# A minibinder on the loops of a PD(D/E)XK endonuclease domain

Let's begin with the surface the binder covered. It consisted mostly of loops, with one end of a helix and a little strand, and it mixed hydrophobic side chains with lysines and an arginine. It belonged to a PD(D/E)XK endonuclease domain-containing protein from Alphaproteobacteria.

Here is the target sequence: MTMTRNEAEWAAVFLAAGELTRRGYSVSLTLGPNAPLADLVVRAPSGASFIVDVKGKCKPGSWMVKPKQPTPGLFYMLVRLGMSPTGIDRTADRFYIMSQTEALRLTKTNLKHPGLSGFTSAAAAKSLDDWSCLPG

And here is the starting design, a helical minibinder of 66 residues: DDLSPEELNAMFLDIFADKVYDDVMDKGMSKEDALAPGKNVFSEADLAWVEREVEKEEALYNAKNQ

The predicted pose of the binder on its target:
Amino acid sequence: MTMTRNEAEWAAVFLAAGELTRRGYSVSLTLGPNAPLADLVVRAPSGASFIVDVKGKCKPGSWMVKPKQPTPGLFYMLVRLGMSPTGIDRTADRFYIMSQTEALRLTKTNLKHPGLSGFTSAAAAKSLDDWSCLPG
Amino acid sequence: DDLSPEELNAMFLDIFADKVYDDVMDKGMSKEDALAPGKNVFSEADLAWVEREVEKEEALYNAKNQ
Repeated sequence: MTMTRNEAEWAAVFLAAGELTRRGYSVSLTLGPNAPLADLVVRAPSGASFIVDVKGKCKPGSWMVKPKQPTPGLFYMLVRLGMSPTGIDRTADRFYIMSQTEALRLTKTNLKHPGLSGFTSAAAAKSLDDWSCLPG
Repeated sequence: DDLSPEELNAMFLDIFADKVYDDVMDKGMSKEDALAPGKNVFSEADLAWVEREVEKEEALYNAKNQ
């Protein structure tokens, strides 16, 4: 059974929170009709606070990331959800972690339609499992 | 980081498909309205492809949520 895009977005948020929790972070989900800039509010073991915006998808392809004003403490987690012909394949889940600064550096914006912004899977590749870019 | 015009088009088309899906399914926008901003960016064939991809995702959603 194929996961819907809505299911993938939610699954990505919960998986990202779970991964952060397993790594010693304290995580709160931001919920509500006027959700803030990010999906997660996170506190590192050091006591540092930061926020994480999560993008999730099953299908390969480019990442849609809207340009945002520079925001101190904002990070992105891009979650590629592992799928097989028979369903979920958790062994194929991939996590890409980057600062907002790096995400903005990678982002290309369409001149005729500025709402189209983002970057390729290849551009994101070096951020695979880059947990060390987060405050510790 | 040096993308050809064709690679840039493919990247933006892929992103546009994601955006159209979000506009239709999350914001309740009609497919016609969601596709309209792409008319000066993408070919008619590309727009037709996006519409078909969004329709596939709609069908999956509807089948799982009836």

All the structures and changes in binding were computed, and none was measured. Each variant was made from the best design so far, the running best, and compared with it.

## The first helix and its surroundings

The first variant, Y21D with D22Q, left the binder's predicted hold on the target far looser. Binder Y21 had packed against target R5, while D22 formed a salt bridge with it. Removing both the ring and the neighboring charge may have undermined that site, but the variant could not be placed with confidence, so its contacts were unknown.

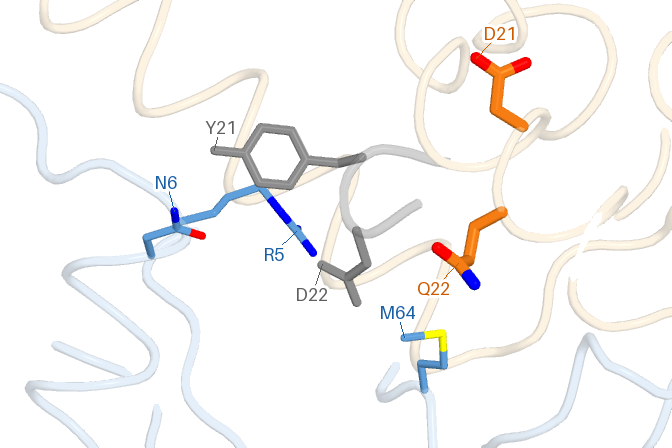
Y21D and D22Q, laid onto the earlier pose near target R5, N6 and M64, with old side chains gray, new ones orange and target residues blue. In every panel, a dashed line is a polar contact in that particular model; the text follows the consensus of the predictions, so the two can differ.

D26S with F42Y was predicted to reduce affinity sharply. Binder D26 had only grazed target N6, and serine made no lasting contact. In a binder loop, F42 had packed against target L116, whereas tyrosine hydrogen-bonded to target N110 instead. That may have been a poor trade for hydrophobic packing, though the two substitutions were not separated.

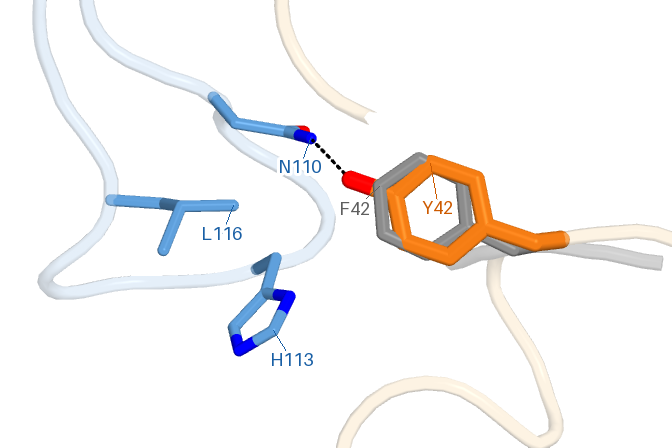
F42Y beside target N110, H113 and L116.

For D22G with E53P, the binding outlook was likely neutral. Binder D22 lost its salt bridge to target R5, and E53, in the third helix, lost its bridge to target K59. Glycine and proline also tend to destabilize helices. Perhaps these bridges were worth little, or new contacts compensated, such as binder D1 pairing with target R105. This also cast suspicion on Y21D in the first variant.

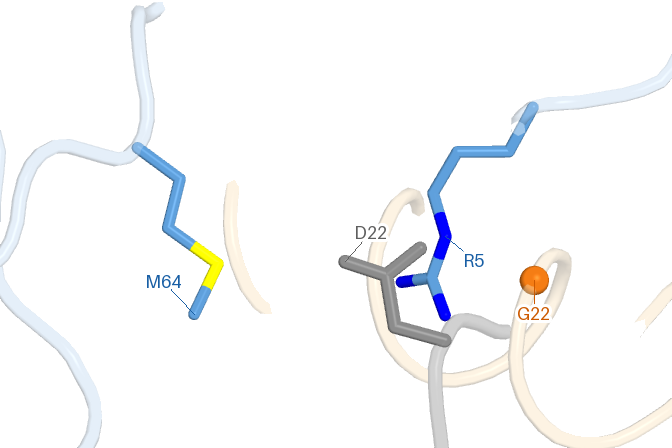
D22G beside target R5 and M64.

After V41N and L60S, the binder was expected to hold on more loosely than the running best. At binder position 41, asparagine still packed against target K112, as valine had. But L60, in the third helix, had covered target T2 and T4, and the small serine merely brushed M1. That lost packing was a plausible cause, although binder P37 also lost contact with target H113.

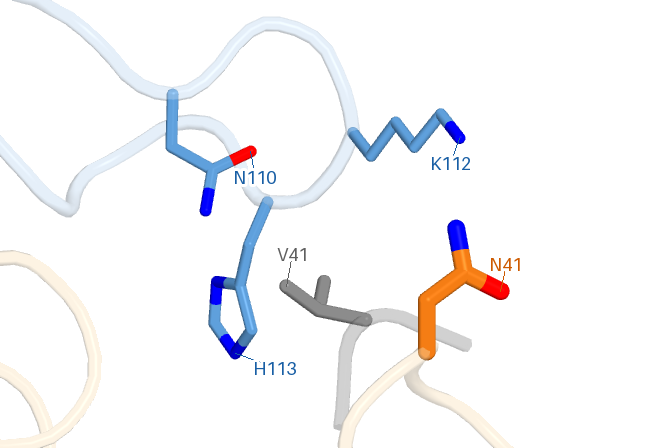
V41N beside target N110, K112 and H113.

D26T left the modelled hold about as it was. The binder's aspartate had scarcely reached target N6, and threonine had no steady partner, so there was little to lose. That made F42Y the likelier source of the earlier drop with D26S.

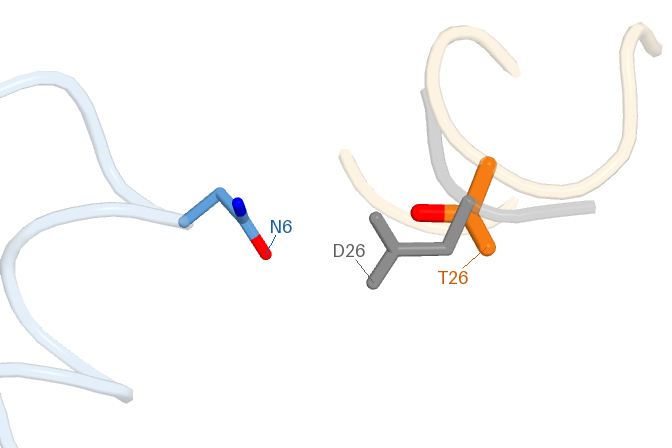
D26T beside target N6.

D14E with V20S was predicted to enhance affinity. Binder D14 had packed against target S62 and hydrogen-bonded to its backbone. Glutamate, one carbon longer, kept both interactions and added a hydrogen bond to the serine side chain. Position 20 had no steady target contact before or after, and binder D18 lost its salt bridge to target K57. The extra reach offered a reasonable explanation, though it was never tested alone. Both substitutions joined the running best.

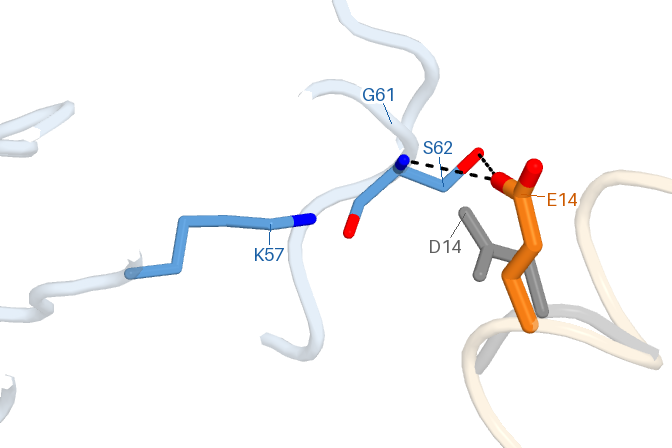
D14E beside target K57, G61 and S62.

## The target loop from K108 to L116

For F12M, the outlook was a likely large loss of binding. Binder F12, in the first helix, had packed against target K108, T109, N110 and L116. With methionine there was no reliable model of the complex. Since this substitution came alone, it suggested that hydrophobicity was not enough, and that the site needed the broad, rigid ring.

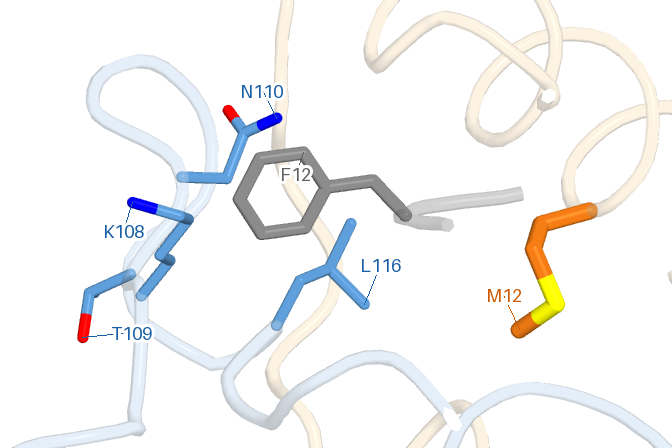
F12M, laid onto the earlier pose beside target K108, T109, N110 and L116.

After F12Y and N40H, the binder was predicted to hold on far more loosely. Tyrosine kept the ring that had lain against the target loop but added a hydroxyl, while binder N40 had only skimmed target K112. Again the placement was uncertain, so there were no new contacts to interpret.

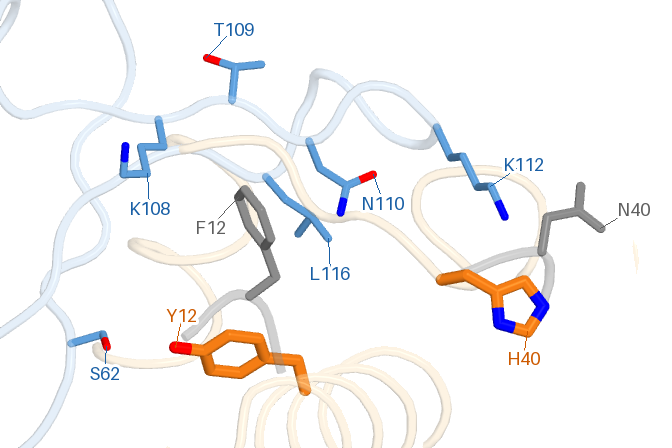
F12Y and N40H, laid onto the earlier pose near target K108, N110, K112 and L116.

F12Q with V41Y left the computed hold much looser. The binder's polar glutamine barely reached target L116 and lost the rest of the phenylalanine's packing. Tyrosine at binder position 41 kept target K112 and added H113, but apparently could not make up the difference.

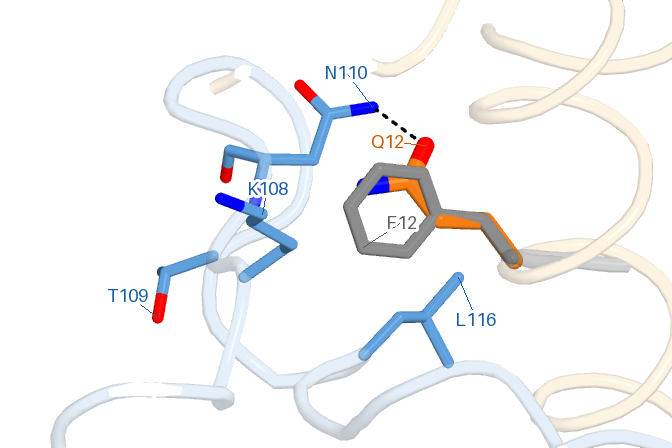
F12Q beside target K108, T109, N110 and L116.

N40K came out as affinity-neutral in the prediction. Like the asparagine before it, the binder's lysine hardly touched target K112. This loop position was probably too peripheral for the added positive charge to matter.

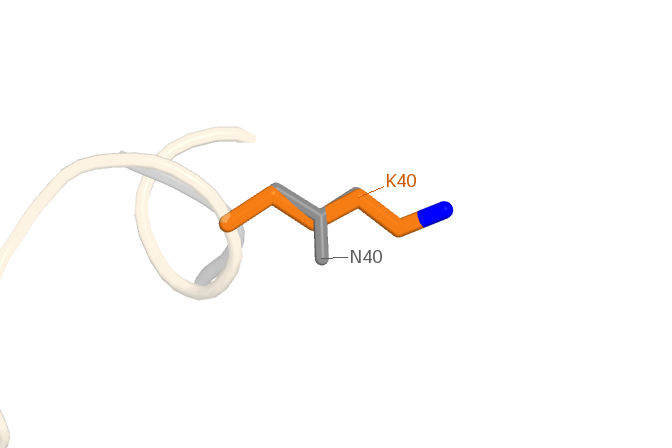
N40K, with no target residue close enough to be drawn.

For F12Y with N40K, the binding outlook was strongly negative. The complex could not be modelled confidently, but notice what the comparison offered: N40K alone had been neutral, which pointed to the tyrosine. Where binder F12 met the target loop, a hydroxyl may have lacked either room or a hydrogen-bonding partner.

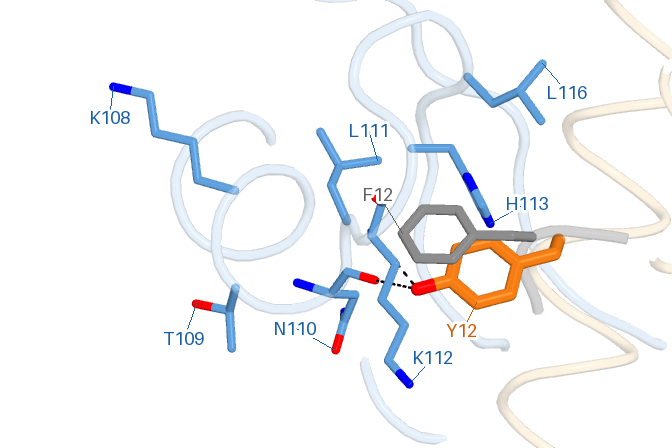
F12Y beside target K108 through H113 and L116.

## The first helix, from the H113 side to the R5 side

After F16M and E32A, the binder was expected to hold on more tightly than the running best. At binder position 16, methionine packed against target H113 and L116, just as phenylalanine had in that design. Position 32, in the second helix, had no steady target contact either way. Binder K19 gained packing on H113, so the flexible methionine may have let its neighbors settle, but the contacts did not establish which substitution helped. Both were carried forward.

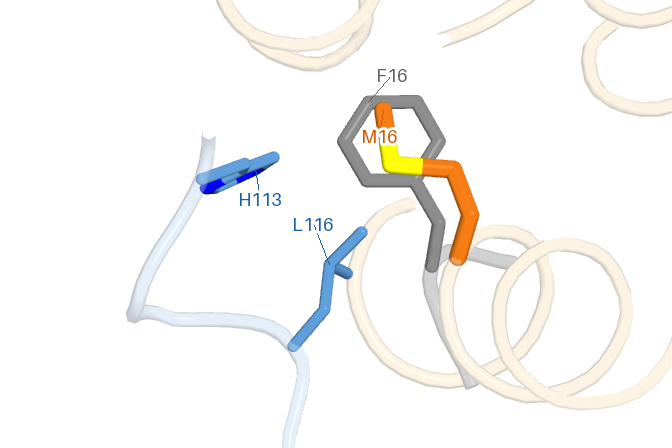
F16M beside target H113 and L116.

M16F with P37A left the predicted hold far looser. The binder shifted on the target, the restored phenylalanine had no steady contact with target H113 or L116, and alanine lost the packing that P37 had made on H113. Phenylalanine at 16 had been tolerated earlier, so the loss of so much binding in the model may have owed more to removing the proline from the second helix.

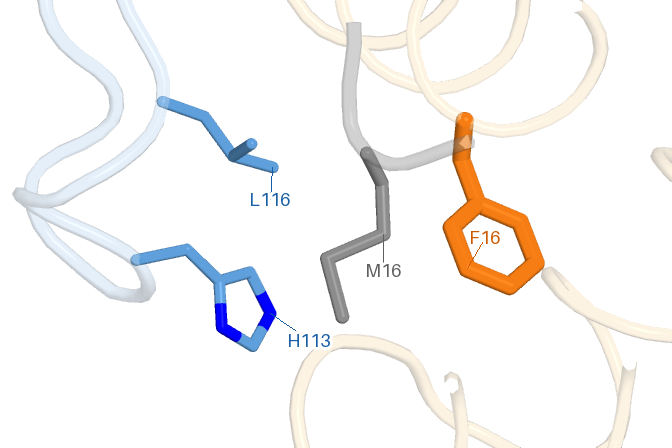
M16F beside target H113 and L116.

F12I with K19I was predicted to cut affinity sharply. At binder position 12, isoleucine kept target N110 and L116 but lost K108 and T109. Binder K19 had stretched along target M64, H113, G115 and L116, and its replacement reached only M64 and L116. Both new side chains were hydrophobic, yet both covered less of the target, which probably mattered more.

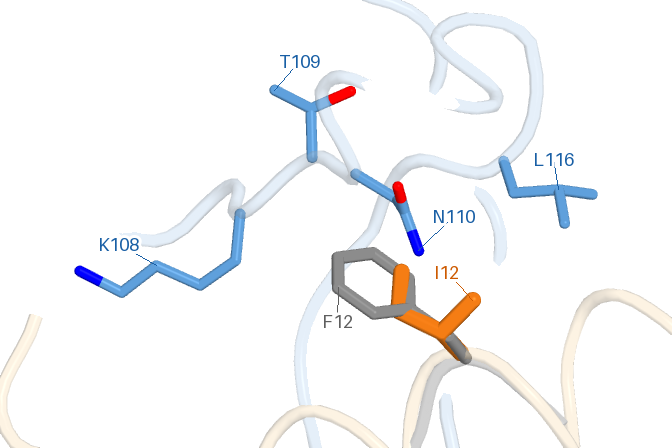
F12I beside target K108, T109, N110 and L116.

For F12T with Y21W, the outlook was a likely steep fall in binding. The binder's threonine hydrogen-bonded to target N110 and packed against N110 and L116, but no longer reached K108 or T109. Tryptophan packed on target R5, as tyrosine had. The loss fitted the other replacements of F12, leaving the effect of tryptophan unresolved.

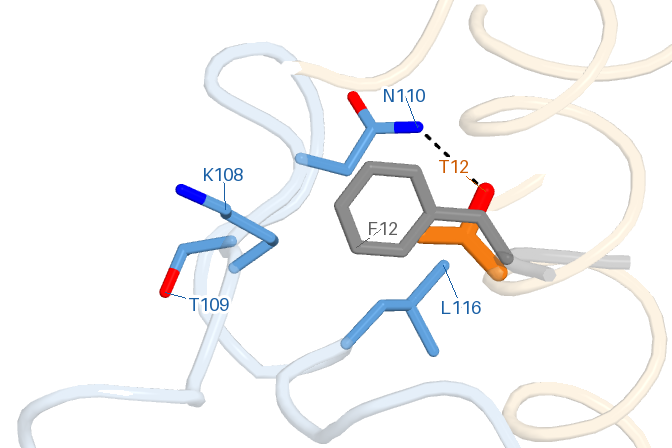
F12T beside target K108, T109, N110 and L116.

After Y21I, the binder was predicted to hold on more tightly than the running best. Isoleucine still packed against target R5, so an aromatic ring was not required. Nearby, binder D22 gained packing on R5, D18 regained its salt bridge to target K57, and I15 reached target W63. Some contacts went, including binder M16 with target H113 and binder E57 with target K59. The compact side chain may have let the helix seat better around the arginine, and it was kept.

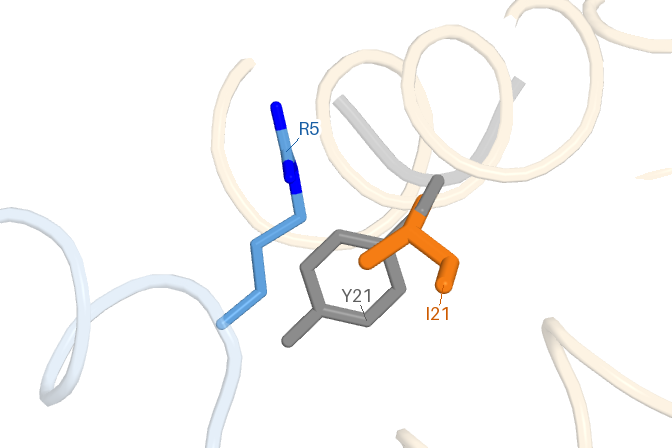
Y21I beside target R5.

## The whole interface

The best design overall carried D14E, F16M, V20S, Y21I and E32A. Its interface was modelled with confidence, and its predicted binding was far better than that of the starting design.

Here is its sequence: DDLSPEELNAMFLEIMADKSIDDVMDKGMSKADALAPGKNVFSEADLAWVEREVEKEEALYNAKNQ

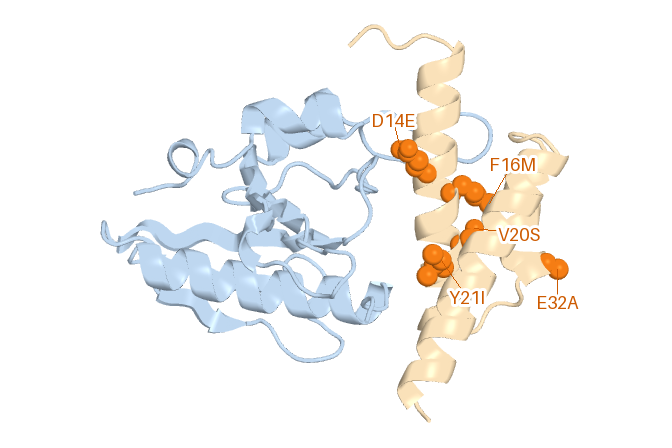
The final complex, with the target pale blue, the binder pale orange and the side chains that differ from the start as orange spheres.

So what did this target want from a binder? Above all, the predictions favored phenylalanine at binder position 12, against target K108, T109, N110 and L116. Every variant that replaced it fared far worse. Around L116 they favored designs that kept binder I15, the long K19 and F42, with P37 against target H113 and L60 over target T2 and T4. That evidence was softer, because I15 was never varied and the others changed only in pairs.

At target R5, the predictions favored a compact hydrophobic side chain, isoleucine, at binder position 21, with the acidic D18 and D22 nearby, although D22 appeared dispensable. They also favored glutamate at 14, reaching target S62, and methionine at 16, on target L116, each with the caveat that it arrived alongside another substitution. Binder positions 26 and 40 tolerated the single changes tried.

The things to avoid, going by these predictions, were shrinking the side chains that covered the target's loops, adding a hydroxyl to the ring at position 12, and giving up broad hydrophobic packing for a lone hydrogen bond.